# Side-chain chemistry of a minibinder against a bacterial lipocalin family protein

A surface that mixes hydrocarbon with charge poses a double problem: a binder must cover nonpolar groups without stripping polar ones of water and leaving them unpaired. The site studied here, on a bacterial lipocalin family protein, presented such a mixture across its strands and loops.

Target sequence: MKKIVFLLLCILAFNCNASKDYNLITGTWHCGTWIVESSGKDLCNDEVMFNFNSDRTYKSQIGYISEQGTFEILNDQLICYPRDKMEIGVQINKLTNDTLEFTMSRSGRKEIMTLLKQ

Starting minibinder, 93 residues: SREEKAEKAYPRLKSFLEEKAPEALPFFEKAYELGKQGKYKEEDEELDKLVEKVAERIKGKSKEEKKEFVQEFSSLMSLVFGWPPLNMHTVLQ

Backbone model:
């Protein structure tokens, strides 16, 4: 009985945190910084945009590359499901009313993107 | 599955490069083989060279020509290699 109640409380707490994250991420985001970890180079420019909607859809524009699809937030990961492409998972480092920071990793390469809400 | 998507997209990316950027083909084929061997760091190094050759090829094209090219190229790279747009944006500007 106590173990079942504890598991239900953990599930409810997780769902409340997820709901807050979906509320915070909703909106249009532009690049603040985009750091290549190994070199410290900042790749940020004004051609970077992410839009997340309350219906769990998103759009992004990164230079000439546009994507659209659905997303989810799970265990501090942002997972995007672009149409006709492979899913992309990134680690959320910070999500507030005005700042979204995530780390992108591939084969030991890390890039850290800090987005600012429009 | 990822492997199924990659195998179905492989001939599409190969044909795209044969038509649009044949100088990139050696890097494409080497990267694909390295990925099958599980040599992912070496695969990514070859993919960097592939993207560099494509960037050189499209450098003089109009904004609209670049946009059309990059939309299809990025989709095929995603399907074959799981290569995200963030890793190629700076090279293809």
């Amino acid at each position: 009985m106590k173990k079942i109640v504890f598991l239900l409380l953990c599930i409810l707490a997780f769902n409340c945190n997820a709901s807050k994250d979906y509320n915070l991420i909703t909106g249009t985001w532009h690049c603040g910084t985009w750091i290549v970890e190994s070199s410290g180079k900042d790749l940020c420019n004004d051609e970077v945009m992410f839009n997340f909607n309350s219906d769990r859809t998103y759009k992004s524009q990164i230079g000439y590359i546009s994507e659209q699809g659905t997303f989810e937030i799970l265990n501090d990961q942002l997972i995007c499901y672009p149409r006709d492409k492979m899913e992309i998972g990134v680690q959320i480092n910070k999500l507030t009313n005005d700042t979204l920071e995530f780390t992108m990793s591939r084969s030991g390469r890390k890039e850290i993107m800090t987005l600012l809400k429009q | 599955s990822r492997e199924e998507k990659a195998e179905k997209a492989y001939p599409r990316l190969k044909s795209f490069l044969e038509e649009k950027a044949p100088e990139a083909l050696p890097f494409f084929e080497k990267a694909y083989e390295l990925g099958k061997q599980g040599k992912y760091k070496e695969e990514d190094e070859e993919l960097d060279k592939l993207v560099e050759k494509v960037a050189e090829r499209i450098k003089g094209k109009s904004k609209e020509e670049k946009k059309e090219f990059v939309q299809e190229f990025s989709s095929l790279m995603s399907l074959v290699f799981g290569w995200p747009p963030l890793n190629m944006h700076t090279v293809l500007q």

All structures and binding outcomes were computed, and none was tested experimentally. Each variant was built on the current lead, the best design up to that point. Residues belong to the binder unless marked as the target's.

## P84G and L86F

Loop residue P84 grazed target I88 and R106, while L86, in helix 5, lay against target W34, I62 and M104. Once P84G and L86F were introduced, the binder was predicted to bind more tightly, and this variant became the current lead.

F86 kept the leucine's partners and added target F50, F102 and M113, while G84 made no steady contact. The larger ring probably covered more nonpolar surface, perhaps helped by a more flexible loop, although neither mutation was tested alone.

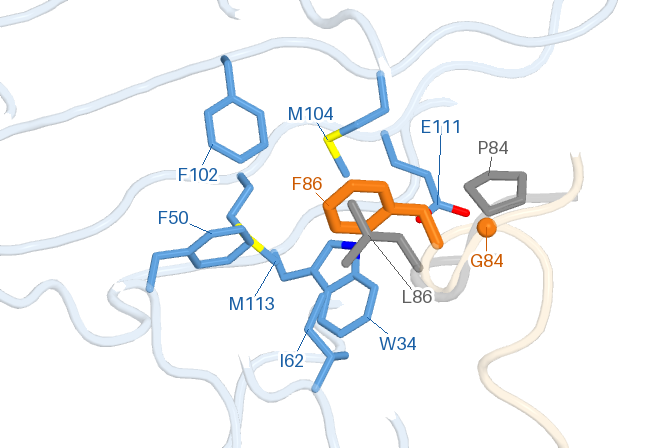
L86F and P84G with target W34, F50, I62, F102 and M104, showing old side chains in gray, new ones in orange and target residues in blue. These views use one predicted model apiece and draw its polar contacts as dashes; some don't hold up in repeat predictions, and the text doesn't count them.

## W83Y and P85W

Loop residue W83 rested on target R106, and P85, in helix 5, on target I62, I65 and E67. With W83Y and P85W, the modelled binder appeared to bind more tightly, and both mutations were carried forward.

Y83 still met target R106. W85 reached target F50, C80, I88, F102 and M104 and hydrogen-bonded to target E67, while F86 gave up several partners. An indole plausibly suited this hydrophobic patch with its acidic neighbour, since it combines a broad nonpolar face with an NH donor, but its contribution was not isolated.

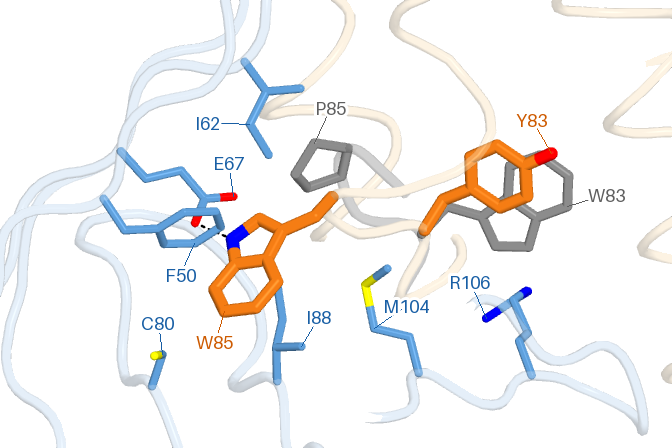
P85W and W83Y with target F50, I62, E67, I88 and R106.

## R2Y and K66R

R2, in helix 1, touched target M86 and formed a salt bridge with target E87; K66, in helix 4, lay against target Y64. With R2Y and K66R made, predicted binding was comparable, and the current lead stayed.

Y2 kept only the methionine contact, while R66 added a hydrogen bond to target Y64. The loss and gain may have cancelled.

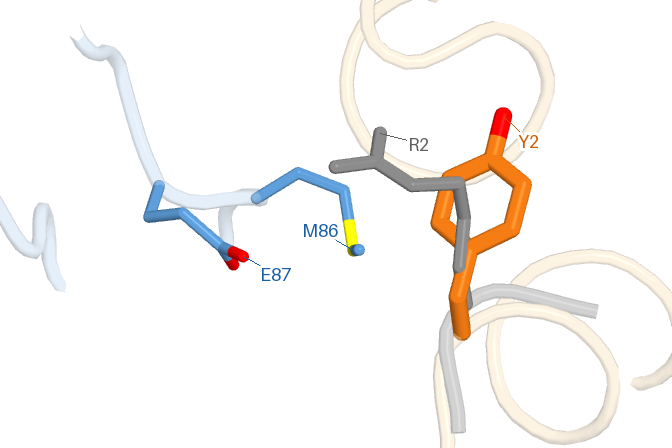
R2Y beside target M86 and E87.

## L47I and K67F

L47, in helix 3, grazed target R106, and K67, in helix 4, contacted target Y64. L47I and K67F made for a far worse predicted binder.

Both new residues kept those contacts, but D44 lost its hydrogen bond to target S107 and paired with target R109. The β-branched isoleucine may have disturbed helix 3, although the contacts hardly explained so large a decline.

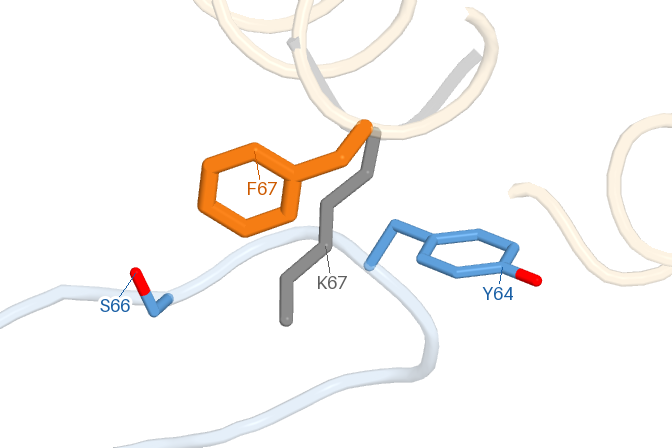
K67F beside target Y64 and S66.

## S78Q and G84I

S78, in helix 4, touched target K85 and hydrogen-bonded to the backbone of target M86; G84 lightly brushed target I88. The computed consequence of S78Q and G84I was greatly weakened binding.

I84 gained packing against target I88 and M104, but Q78 lost the hydrogen bond, the binder shifted, and D48 parted from target R109. There was probably too little room for one or both larger side chains.

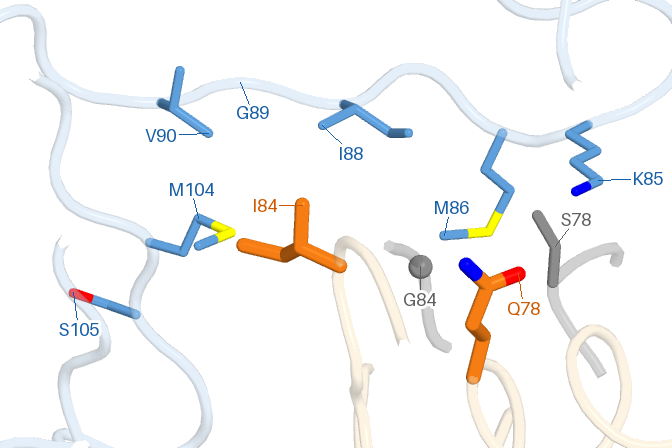
G84I and S78Q with target K85, M86, I88 and M104.

## R2W and K63L

R2 engaged target M86 and E87, while K63, in helix 4, leaned on target Y64. There was reason to expect that R2W and K63L made binding much weaker.

Both replacements preserved the packing, and the salt bridge disappeared. Because the R2Y variant had lost that bridge without a net penalty, the contacts left this result largely unexplained.

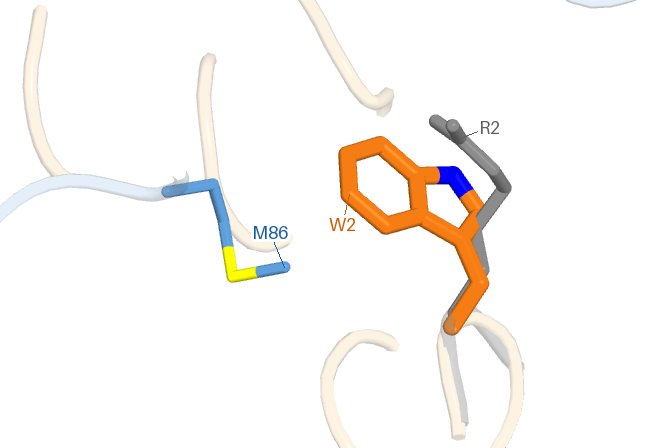
R2W near target M86, with the old binder laid onto the new pose.

## K63V and S74K

K63 contacted target Y64, and S74, further along helix 4, touched target I65 and hydrogen-bonded to target K85. Once K63V and S74K were introduced, the binder was predicted to bind far more loosely.

No reliable placement emerged. A lysine facing target K85 may have been repelled, and valine's low helix propensity could have added to the cost.

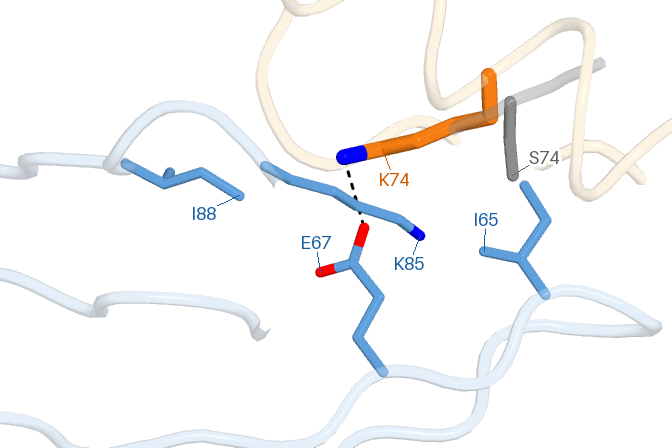
S74K with target I65, E67, K85 and I88.

## K63Y and L79K

K63 met target Y64, while L79, late in helix 4, covered target D84 and K85. With K63Y and L79K, the modelled binder appeared to bind less tightly.

Y63 retained its partner, but K79 kept only target D84. Leucine could lie along the hydrocarbon stem of target K85, whereas lysine presumably brought an unfavorable like charge.

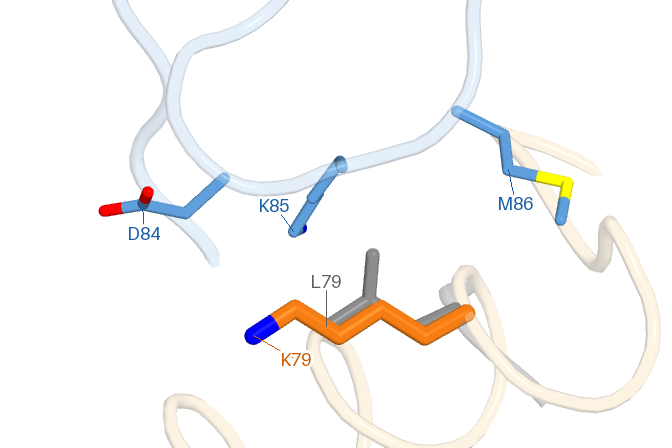
L79K with target D84, K85 and M86.

## Q71F and H89L

Q71, in helix 4, hydrogen-bonded to the backbone and side chain of target S66; H89, in helix 5, lay against target W34 and I62. With Q71F and H89L made, predicted binding was far poorer.

The complex could not be modelled with confidence. Phenylalanine may have crowded a strand to which it could offer no side-chain hydrogen bond, though losing the histidine could also have mattered.

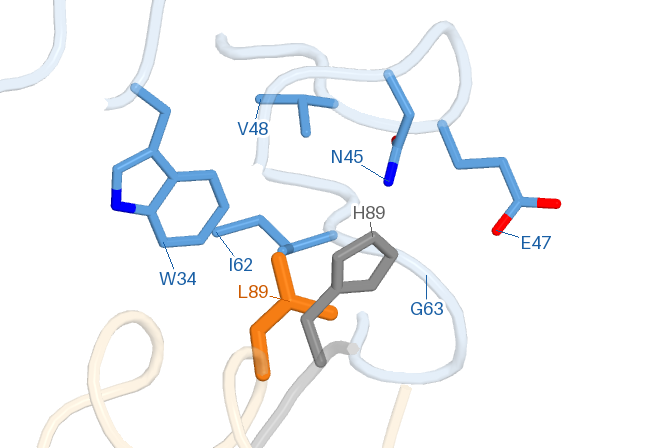
H89L with target W34, N45 and I62.

## K67M and S74D

K67 touched target Y64, and S74 engaged target I65 and K85. K67M and S74D made for an essentially unchanged predicted binder and were not retained.

M67 preserved the packing, suggesting that charge was dispensable there. D74 formed a salt bridge with target K85 but also approached target E67, so repulsion may have offset attraction.

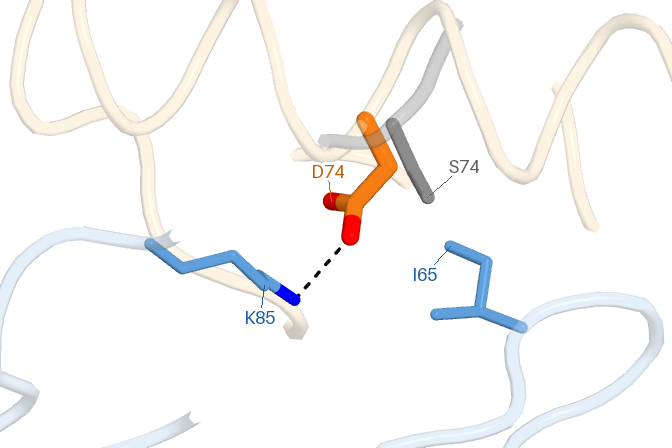
S74D beside target I65 and K85.

## D48N and G82L

D48, in helix 3, formed a salt bridge with target R109, and the backbone of loop residue G82 hydrogen-bonded to target R106. The computed consequence of D48N and G82L was severely weakened binding.

Both interactions vanished: neutral N48 only grazed its arginine, and L82 instead met target M86. The new nonpolar contact apparently could not replace these polar links.

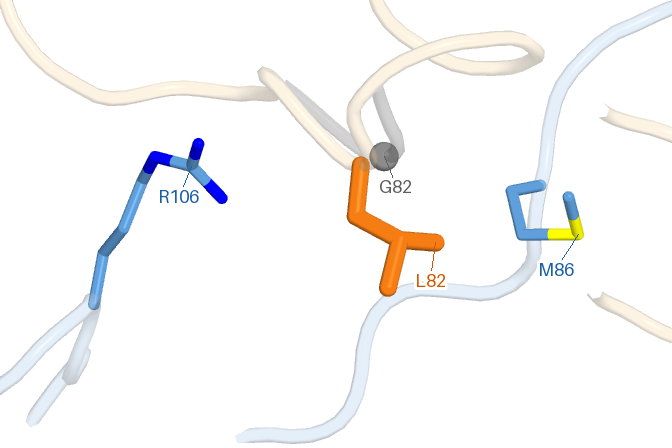
G82L with target M86 and R106.

## L47F and Q71W

L47 lay at the fringe of target R106, and Q71 hydrogen-bonded to target S66. L47F and Q71W were expected to make binding much weaker.

W71 settled against target K85 in a displaced complex, and D44 lost its salt bridge with target R106. Aromatic bulk at either position may have forced the move.

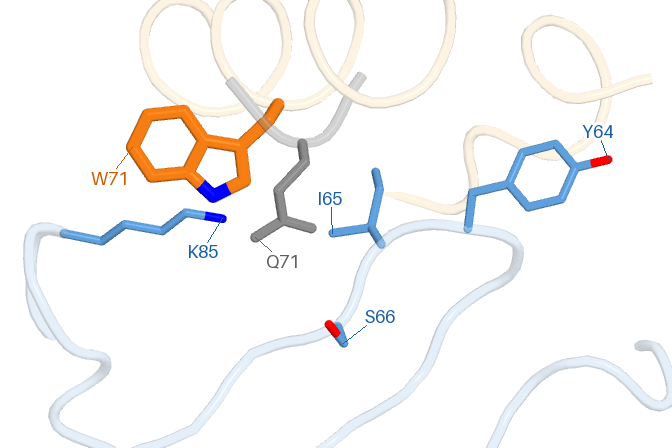
Q71W with target Y64, I65, S66 and K85.

## G60N and K66R

Loop residue G60 had no persistent target contact, and K66 rested on target Y64. Once G60N and K66R were introduced, the binder was predicted to bind more tightly, and this variant became the current lead.

R66 hydrogen-bonded to target Y64, N60 remained unengaged, and S74 lost its hydrogen bond to target K85. The arginine's bond may have helped, with its benefit masked earlier by R2Y, or N60 may have acted indirectly through the loop.

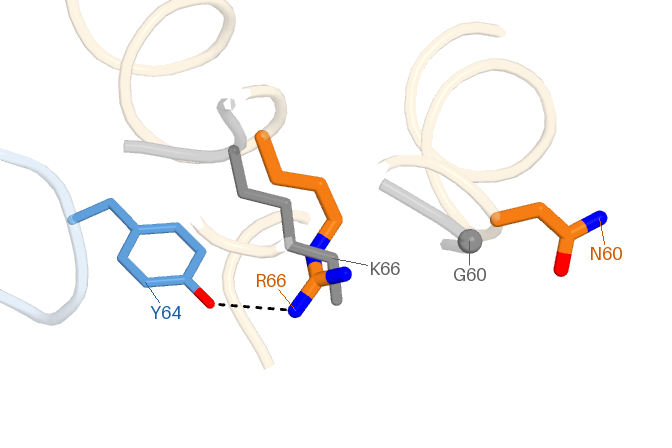
K66R and G60N with target Y64.

## Q71F and S74N

Q71 hydrogen-bonded to the backbone of target S66, and S74 touched target I65. With Q71F and S74N, the modelled binder appeared to bind far less tightly.

No trustworthy arrangement was found. Every aromatic replacement of Q71 had accompanied a large decline, which suggested a poor fit for rings there, although each came with another mutation.

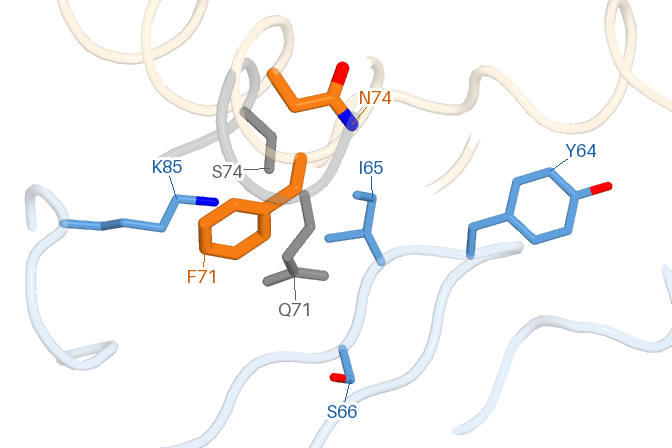
Q71F and S74N with target Y64, I65, S66 and K85.

## G82A and M88F

The G82 backbone bonded to target R106, while M88, in helix 5, skimmed target I65. With G82A and M88F made, predicted binding was poorer.

A82 kept the hydrogen bond and F88 packed against target I65, so the contacts did not explain the decline. The loop may have preferred a conformation most accessible to glycine, consistent with the G82L variant.

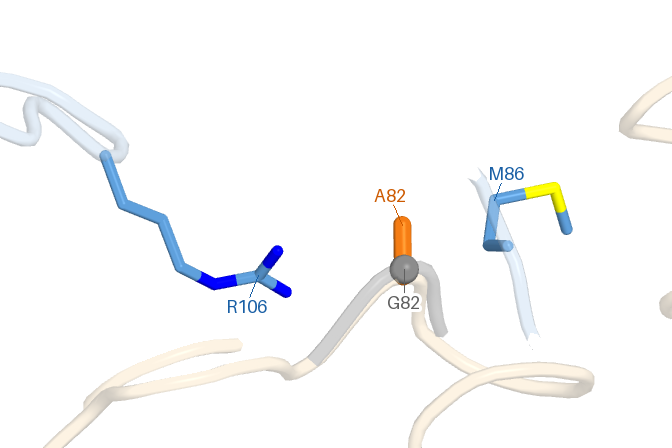
G82A with target M86 and R106.

## F81Q and F86D

F81, ending helix 4, bonded through its backbone to target R106; F86 lay against target M104, S105, R106 and E111. F81Q and F86D made for a far worse predicted binder.

The binder's position became uncertain. Aspartate was probably ill suited to the neighbourhood of target M104 and E111, and removing the F81 ring may have loosened the binder's own fold.

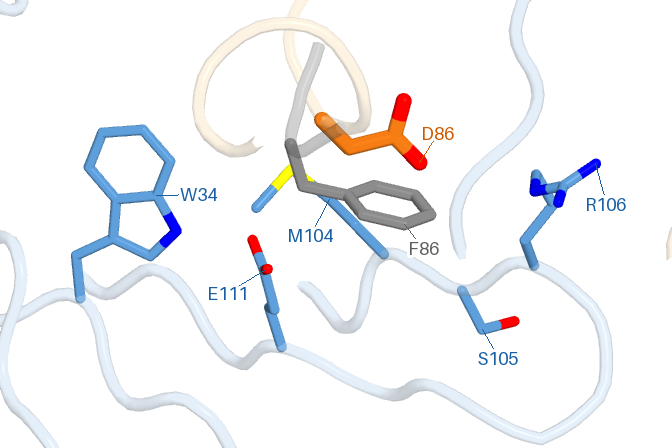
F86D with target W34, M104, R106 and E111.

## Y83E and N87T

Y83 in the loop and N87 in helix 5 both made marginal contact with target R106. The computed consequence of Y83E and N87T was greatly weakened binding.

T87 had no steady partner. E83 gained a salt bridge with target R106, but that arginine lost its bonds to the F81 and G82 backbone. The new charge may have drawn it out of a more favorable arrangement.

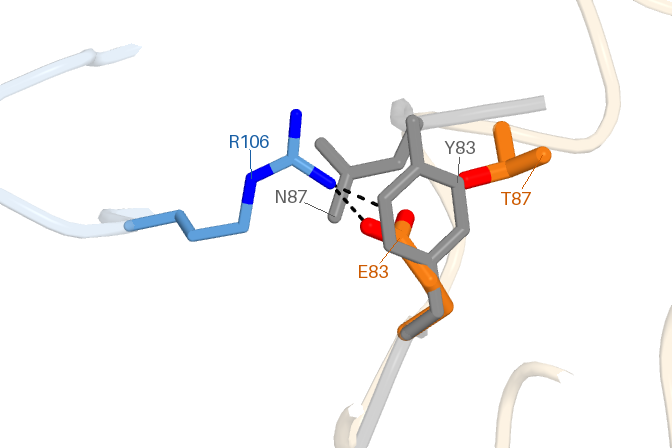
N87T and Y83E with target R106.

## L79A and L92R

L79 covered target D84 and K85, and L92, in helix 5, brushed target Y64. There was reason to expect that L79A and L92R made binding much weaker.

A79 only grazed target M86, and R92 scarcely reached target N45. As with L79K, lost packing against target K85 was a plausible cause.

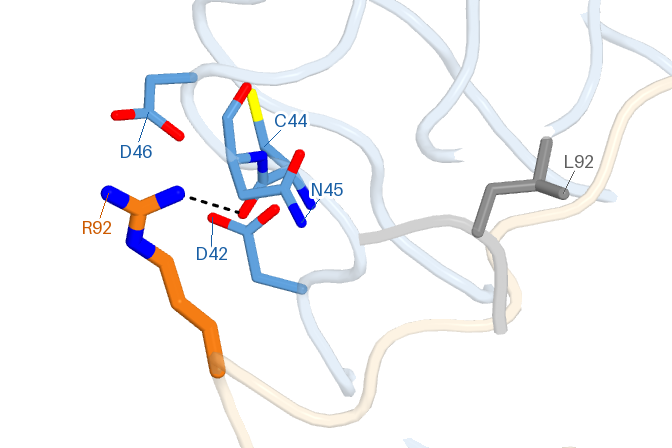
L92R near target D42, N45 and D46, with the old binder laid onto the new pose.

## D44I and F86G

D44, in helix 3, formed a salt bridge with target R106 and a hydrogen bond with target S107; F86 covered target M104, S105, R106 and E111. Once D44I and F86G were introduced, the binder was predicted to bind about as before, and the current lead stayed.

I44 packed against target R106, S107 and R109. G86 made little contact, but T90 now met target W34. New packing may have compensated for the losses, and neither original side chain appeared indispensable.

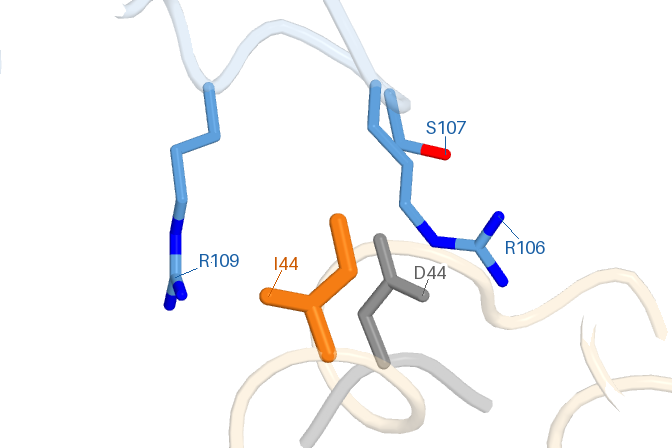
D44I with target R106, S107 and R109.

## The design with G60N, K66R, W83Y, P84G, P85W and L86F

The best design overall was the lead established by G60N and K66R. It was predicted to bind far better than the starting minibinder, and its interface was modelled with confidence.

Final sequence: SREEKAEKAYPRLKSFLEEKAPEALPFFEKAYELGKQGKYKEEDEELDKLVEKVAERIKNKSKEERKEFVQEFSSLMSLVFGYGWFNMHTVLQ

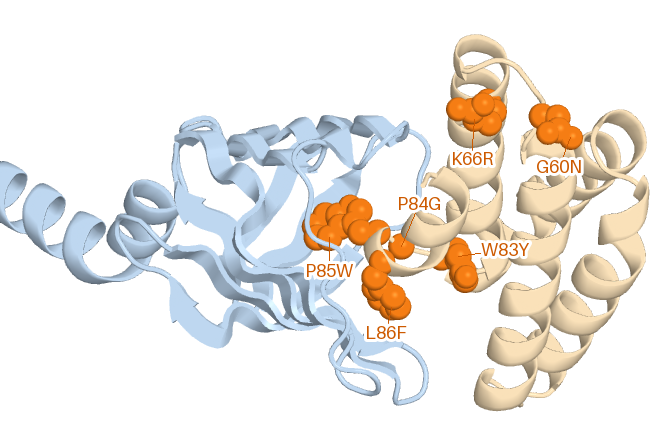
The final complex, with the target in pale blue, the binder in pale orange and side chains that differ from the start as orange spheres.

The predictions favored a tryptophan at binder position 85, covering the hydrophobic patch around target F50, I88 and F102 while bonding to target E67. Phenylalanine suited position 86, although glycine was tolerated alongside D44I. Along helix 4, they favored arginine at 66 for target Y64, glutamine at 71 for target S66, a small polar residue at 74, and serine at 78 and leucine at 79 against target K85. Around target R106 and R109, they favored glycines at 82 and 84, an aromatic residue at 83, intact backbone hydrogen bonds from 81 and 82, and aspartate at 48, with either charge pairing or nonpolar packing from 44.

Because mutations came in pairs, these preferences remained inferences. The predictions argued against aromatic rings at 71, lysines facing target K85, added bulk at 78, 82 or 84, and acids at 83 or 86. They also suggested that a new contact should be judged together with the interactions it displaced.